A lone arginine supplies the only positively charged side chain at the site considered here on the DUF2288 domain-containing protein of Denitrificimonas caeni. It lies in a loop, and the site also takes in an N-terminal tail and helix, an aspartate-bearing loop and a strand tryptophan. The binder is a nanobody, numbered sequentially along its chain rather than by an antibody scheme. All structures are models, and every effect on binding is a prediction drawn from them.

The target sequence is: MSNEISDLYAQLLGQTARMSWAEIMPIFAKGMVLWVASDQDLVAVAEQIINDDKKTISALMQQKALHNLQDEQALDFQQRDPELWAVVVAPWLIVQERQNTTSH

The starting nanobody, which has no reliable modelled pose, is: EVQLVESGGGLVQAGGSLRLFCAASGFIFSSYGMAWLRQAPGKRREWVALISSSGGTIYADSVKDRFTISRDNAKNTVSLQMNSLKPEDTAIYFCARIDKGFFDLWGQGTQVTVSS

The two are predicted to dock like this:
Amino acid sequence: MSNEISDLYAQLLGQTARMSWAEIMPIFAKGMVLWVASDQDLVAVAEQIINDDKKTISALMQQKALHNLQDEQALDFQQRDPELWAVVVAPWLIVQERQNTTSH
Amino acid sequence: EVQLVESGGGLVQAGGSLRLFCAASGFIFSSYGMAWLRQAPGKRREWVALISSSGGTIYADSVKDRFTISRDNAKNTVSLQMNSLKPEDTAIYFCARIDKGFFDLWGQGTQVTVSS
């Protein structure tokens, strides 16, 4: 269940970092970037990939919440340079755009 | 309005104990995981203890069995009991809120100094 904090979750949370599109682009060019929808827990998705949770990963892919980053998304990121957060699960870089909160 | 405020830091001798407190306001505290992190001079910030919204806890190896994270949802507080303190525990300690796999809200930090 996603409410439990595991050692692996804690490690991945600490390894999650903001990256610019310029930093991500070479990895995208190699086909090694996975995109995660903004409503998902980036760290939980990374954990599920490491744990090879095929059922959960399949469900995310069917929902279009997880997939290889697409060319049209890459163009959008190049133009907007949005806030992107990433975690490495070799050989993948798993990337999520953070939504601006309007709580101000 | 949405904020985390740490307190309880100070100077303590090695082997001593200290309890840090973090007061949360402006959000539904019981819905979020919380964390304590620390940053020693010249080092990057590192997590030391996490607590889920349901009370599950995890600790960094360096503090396991010496530190205890707890939360009081009625008072909107998270605390860190630090026992058997060592000089290497000297750092600024930060309270943080966990949301969707990152620390999205931070306090200002409280200094803990452990003298030998």

Introduced into the starting design, S54G, I58A and K100R are predicted to boost binding. A defined complex emerges. In CDR2, Gly54 brushes the target's Ser2 and Asn3, and Ala58 rests against its Ile5. In CDR3, Arg100 hydrogen-bonds to the backbone of target Ser38 and uses its own backbone to bond with target Leu42 and Arg98, despite the latter's like charge. The substitutions share the credit, and all are carried forward.

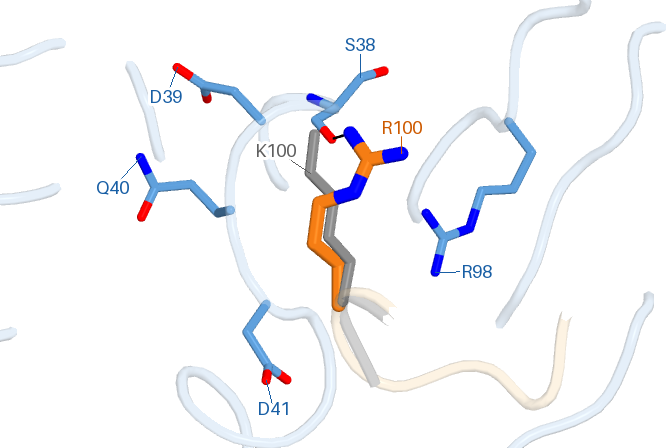
K100R is shown with the old side chain in gray, the new one in orange and target residues Ser38 to Asp41 and Arg98 in blue. These views use one predicted model apiece and draw its polar contacts as dashes; only those that persist from model to model count as bonds in the text.

The computed verdict on S53L with G54N is reduced binding. Ser53 and Gly54 only graze the target's N-terminal tail, yet the mutant has no dependable pose. Larger side chains may crowd the tail or distort this CDR2 turn.

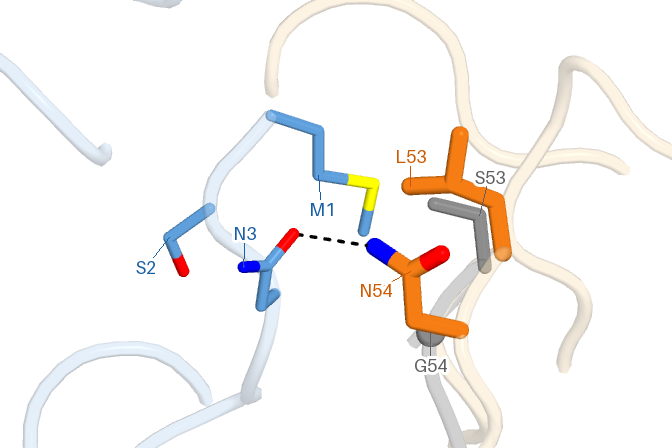
S53L and G54N are shown beside target Met1, Ser2 and Asn3.

When modelled together, L50F, S52G and F103I hurt binding badly, and the pose is lost. Leu50 had packed against target Ile5, Ala10 and Leu13, Phe103 against Leu13, and Ser52 had touched Ile5 while bonding to the Asn3 backbone. The mutant reshapes the cover over a hydrophobic helix face and removes a hydroxyl, so several causes are plausible.

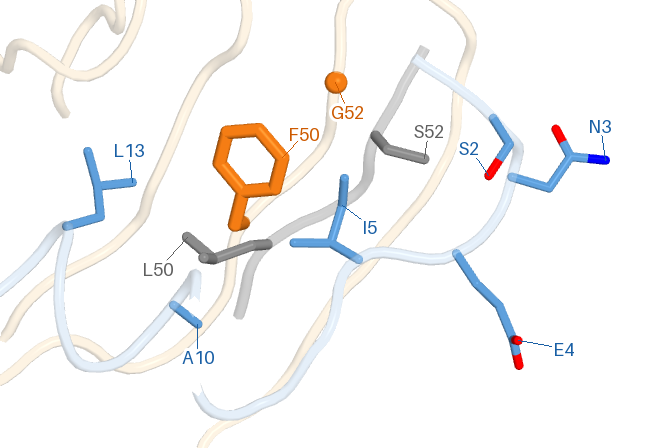
L50F and S52G are shown near target Asn3, Ile5, Ala10 and Leu13.

If the binder acquires G56A and D99R, the complex is expected to be far less stable. Gly56 lies lightly against target Asn3 and Ile5, and the Asp99 backbone bonds to target Arg98. Another positive charge near that arginine could be repulsive, although the added methyl at position 56 may also contribute to the uncertain docking.

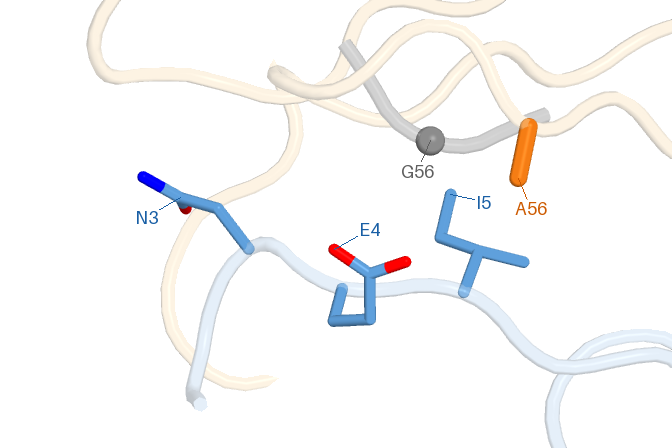
G56A is shown beside target Asn3, Glu4 and Ile5.

Swapped into the best design so far, G101T alone severely impairs predicted binding. Gly101 skims target Tyr9, Leu13, Thr16, Asp41, Val43 and Arg98, whereas the threonine mutant finds no clear pose. Light contact with so many neighbours suggests an enclosed spot with no room for a branched side chain.

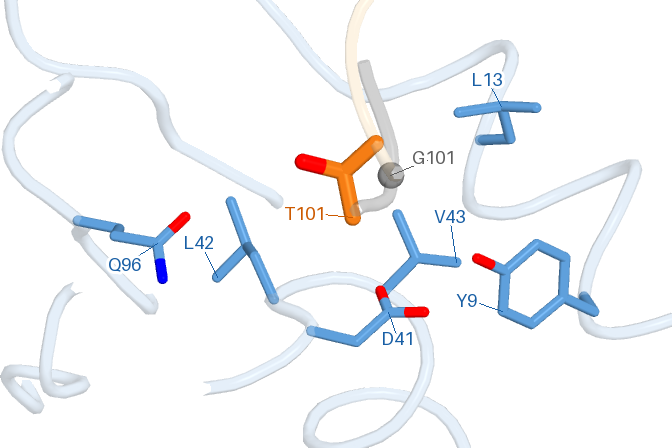
G101T is shown among target Tyr9, Leu13, Asp41, Leu42, Val43 and Gln96.

For Y32D with G55E, the modelled verdict is much weaker binding. Tyr32 in CDR1 makes no lasting contact, and Gly55 merely brushes target Asn3, so the contacts do not explain the loss of the pose. Altered loop shape or added negative charge could be responsible.

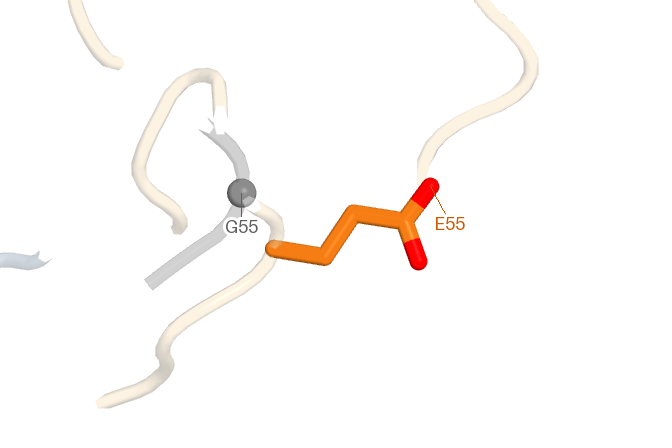
G55E is shown with no target residue close enough to be drawn.

Evaluated as a set, S31I, S53G and F102N are predicted to hurt binding greatly. Ser31 has no stable contact and Ser53 hardly any, but Phe102 packs against target Trp85 and Arg98. Replacing its ring with a small polar amide is the likeliest, though unproven, reason that the complex loses definition.

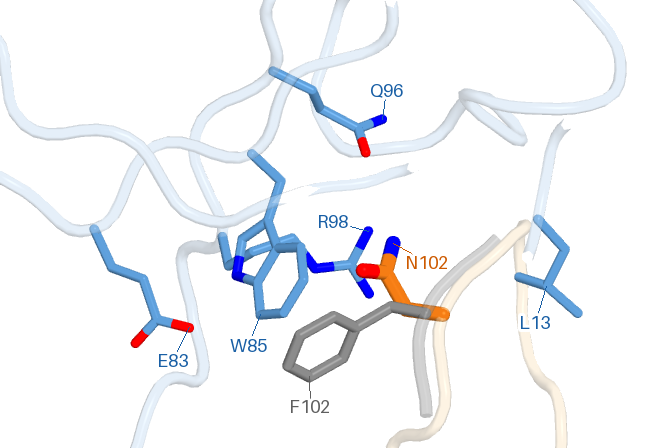
F102N is shown near target Leu13, Trp85, Gln96 and Arg98.

With I98L and F102Y, the complex is expected to be less stable. The binder's Ile98 sits against target Leu13, and Phe102 against target Trp85 and Arg98. Both substitutions are conservative, yet no trustworthy pose remains, suggesting sensitivity to a shifted methyl branch, an added hydroxyl or both.

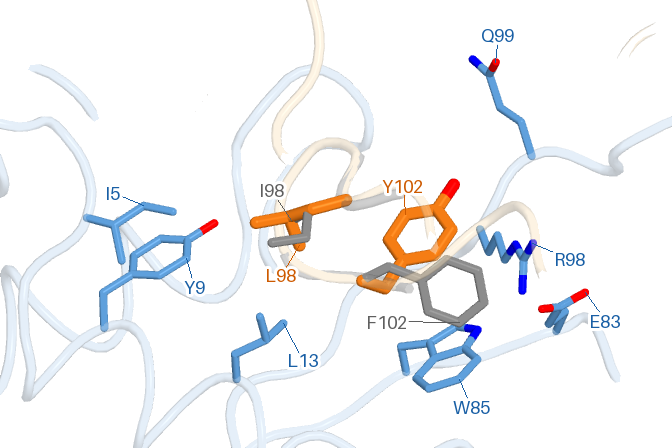
I98L and F102Y are shown near target Tyr9, Leu13, Trp85 and Arg98.

Placed in the best design so far, L50I, G55S and R100G sharply impair computed binding, and docking becomes uncertain. Glycine cannot make the Arg100 side-chain bond to target Ser38, and it may loosen the backbone that pairs with target Leu42. The changes against the helix at position 50 and beside the tail at 55 could add to the cost.

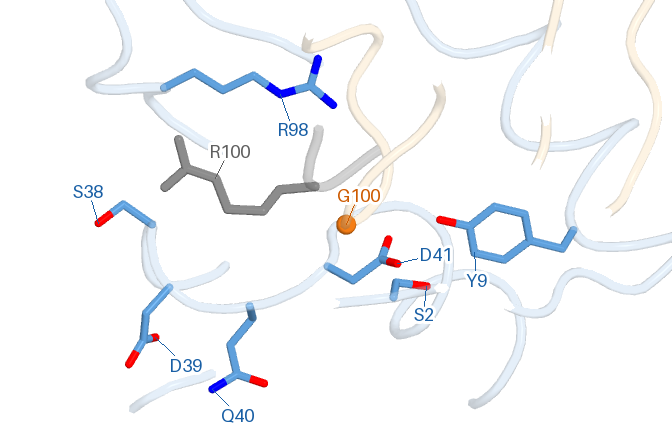
R100G is shown near target Ser38 to Asp41 and Arg98.

The prediction for S52T, G55W and R100H is greatly reduced binding, with no settled pose. Histidine probably cannot reach the target's Ser38 backbone as arginine does. Meanwhile, threonine and tryptophan add bulk where Ser52 and Gly55 meet target Asn3.

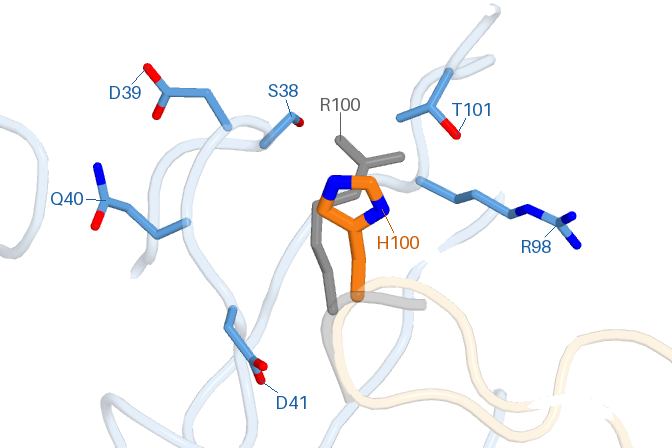
R100H is shown near target Ser38 to Asp41 and Arg98.

Modelled as a pair, G101A and F102I hurt binding severely and leave the pose unresolved. Isoleucine keeps a hydrophobic group where Phe102 met target Trp85 and Arg98, while alanine adds a methyl at the enclosed Gly101. Given the threonine result, crowding at position 101 is the stronger suspect.

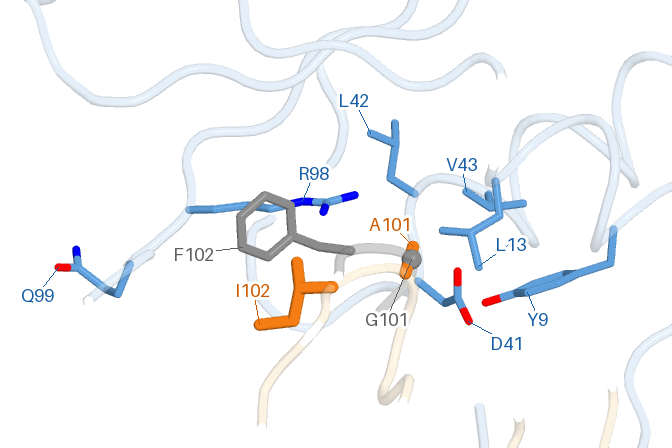
G101A and F102I are shown near target Tyr9, Leu13, Val43 and Arg98.

Should the binder take on S53P, R100K and F102E, the modelled complex becomes less stable. Proline constrains CDR2 near target Asn3, lysine shortens the side chain that reached target Ser38, and glutamate puts charge where a ring packed on target Trp85. Without a reliable pose, these effects cannot be separated.

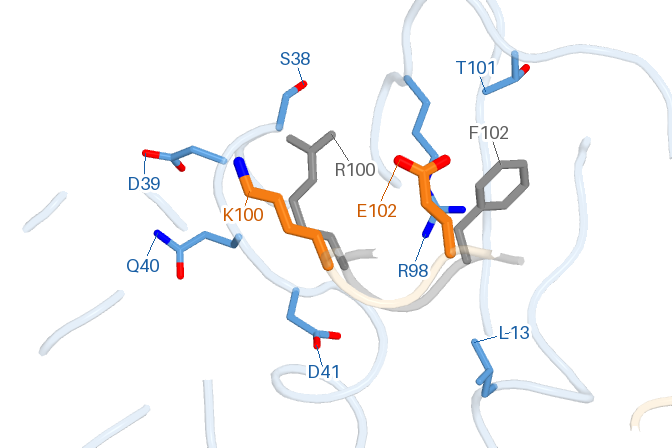
R100K and F102E are shown near target Leu13, Ser38 to Asp41 and Arg98.

Added to the best design so far, Y32H and G101K are predicted to impair binding heavily. Tyr32 has no persistent contact to lose, whereas lysine must fit where glycine skimmed target Tyr9, Leu13 and Val43. The absence of a defined pose again fits a shortage of space at position 101.

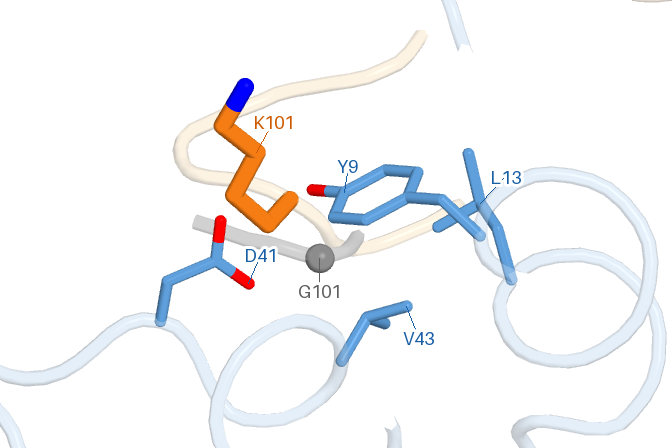
G101K is shown among target Tyr9, Leu13, Asp41 and Val43.

The computed verdict on Y32W, R100K and F102V is improved binding. Val102 keeps the packing on target Trp85 and Arg98, while Trp32, like the tyrosine, makes no regular contact. Lys100 gives up the bonds to target Ser38 and Arg98 but keeps the Leu42 backbone pairing and lies along Asp39, Gln40 and Asp41. Elsewhere, binder Asp99 gains a salt bridge to target Arg98, framework Trp47 meets target Gly14, and binder Lys64 loses its salt bridge to target Asp7. No substitution is isolated, and all three are retained.

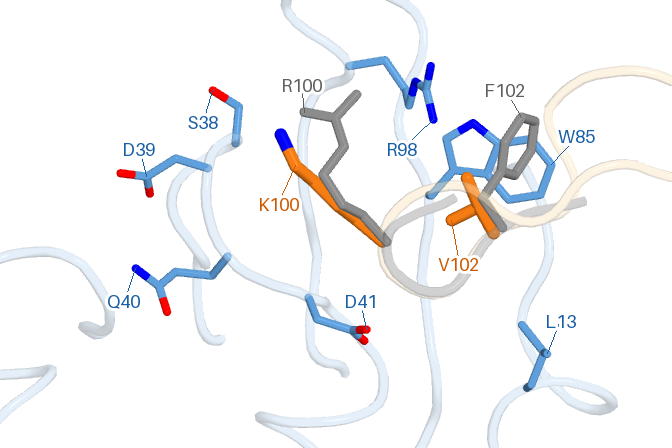
R100K and F102V are shown near target Ser38 to Asp41, Trp85 and Arg98.

Assessed together, G33Q, G54Y and K100P hurt predicted binding greatly, and no convincing pose survives. Proline lacks the amide hydrogen that position 100 may need to pair with target Leu42. Glutamine and tyrosine also replace glycines that brush target Met1 and Asn3, respectively.

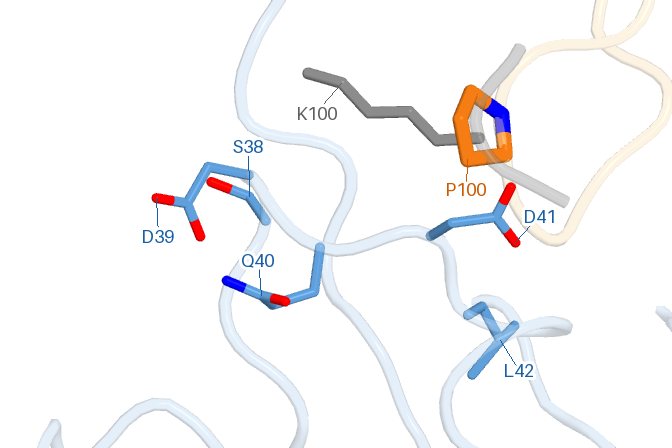
K100P is laid onto the earlier design's pose beside target Ser38 to Leu42.

Assuming the binder acquires L50F, G56R and G101F, the complex is expected to be much less stable. Each adds bulk, Phe50 against the target helix, Arg56 by target Asn3 and Ile5, and Phe101 between target Leu13 and Val43. The pose is lost, as with every earlier replacement of Gly101.

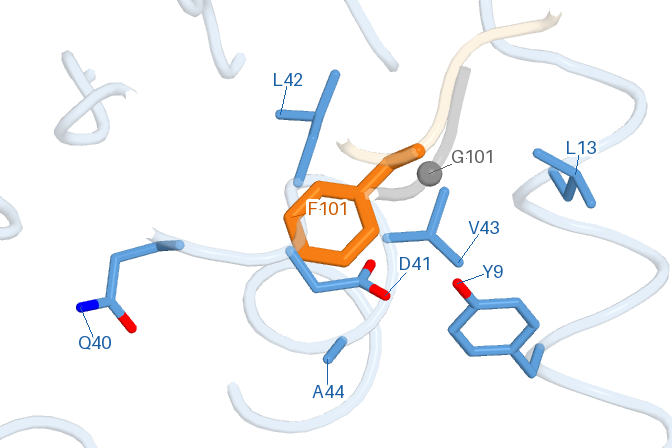
G101F is laid onto the earlier design's pose among target Tyr9, Leu13 and Gln40 to Ala44.

Swapped alone into the best design so far, K100R boosts modelled binding. Arginine keeps the Leu42 backbone pairing, restores the bonds to target Ser38 and Arg98, and packs on Gln40, Asp41 and Arg98. The reach and hydrogen-bonding capacity of its guanidinium apparently outweigh the nearby like charge and the loss of the binder's Trp47 contact with target Gly14. Arg100 is carried forward.

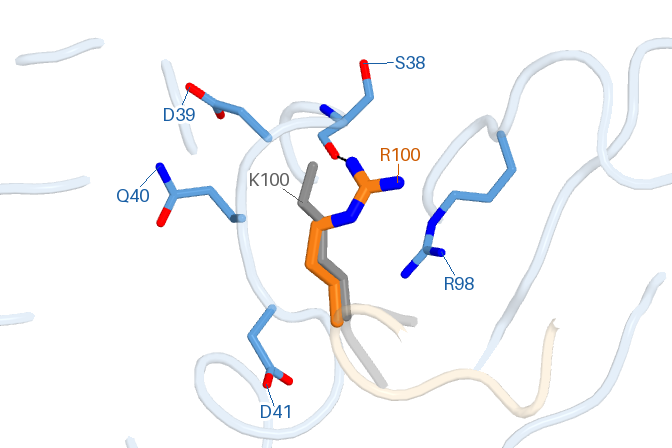
K100R is shown beside target Ser38 to Asp41 and Arg98.

For L50R, F103L and L105F, the prediction is far weaker binding, with no secure pose. Arginine brings charge onto target Ile5, Ala10 and Leu13, where Leu50 had packed, and Leu103 offers Leu13 less surface than phenylalanine did. Leu105 has no lasting contact, so disruption of the hydrophobic patch is the likelier explanation.

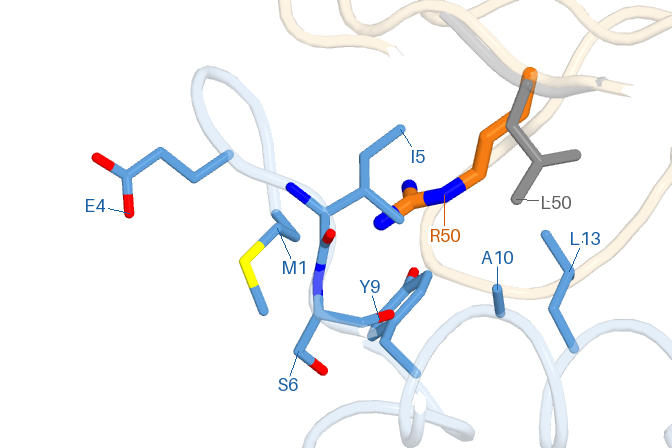
L50R is laid onto the earlier design's pose near target Ile5, Tyr9, Ala10 and Leu13.

Evaluated jointly, A58I and V102I are predicted to help binding, and both are kept. Ala58 packed only on target Ile5, whereas Ile58 extends to Asp7 and Ala10, and binder Trp47 gains a hydrogen bond to the Ala10 backbone. Ile102 meets target Trp85 and Arg98 as valine did. Isoleucine is thus tolerated at 102, which further implicates G101A in the earlier pair, and the return of Ile58 suggests that alanine was not essential to the first gain.

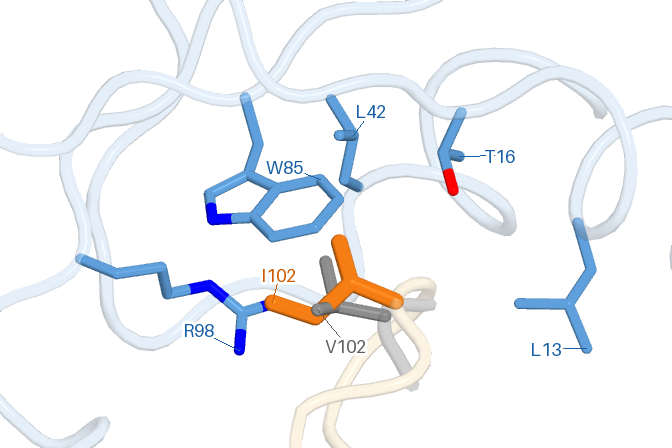
V102I is shown near target Leu13, Thr16, Leu42, Trp85 and Arg98.

This mutant is the best design overall, with a confidently modelled interface and far better predicted binding than the start, from which it differs by Y32W, S54G, K100R and F102I.

Its sequence is: EVQLVESGGGLVQAGGSLRLFCAASGFIFSSWGMAWLRQAPGKRREWVALISSGGGTIYADSVKDRFTISRDNAKNTVSLQMNSLKPEDTAIYFCARIDRGIFDLWGQGTQVTVSS

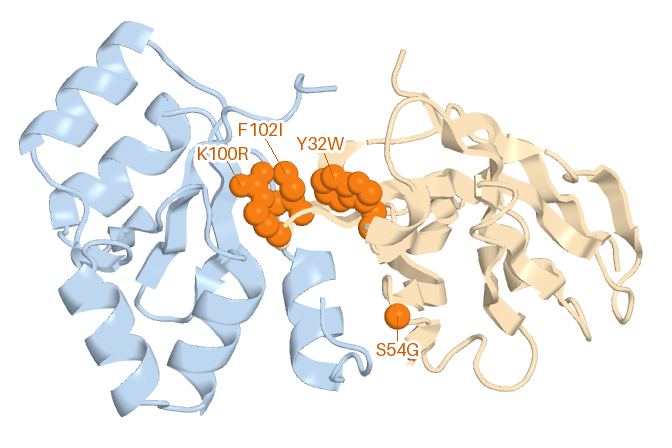
The final complex is shown with the target in pale blue, the binder in pale orange and the side chains that differ from the start as orange spheres.

The predictions favor a binder that covers the target's N-terminal helix with hydrophobic side chains, using Leu50 and Ile58 around Ile5 and Ala10, supported by Trp47, and Ile98 and Phe103 on Leu13. Beside the target's tail they favor small CDR2 residues, with Ser52 against Ile5 and Gly56 pairing with the Asn3 backbone. In CDR3 they favor Asp99 for a salt bridge to target Arg98, arginine over lysine at 100 to bond with the Ser38 and Leu42 backbones, glycine at 101, and a nonpolar residue such as isoleucine at 102 against Trp85 and Arg98.

The models argue against a side chain at 101, polar or charged residues at 102, charge on the helix patch, bulk in the CDR2 turn, and glycine, histidine or proline at 100. Only the cost of Thr101 and the advantage of Arg100 over lysine rest on single substitutions, and the other preferences are inferred from contacts and combined changes.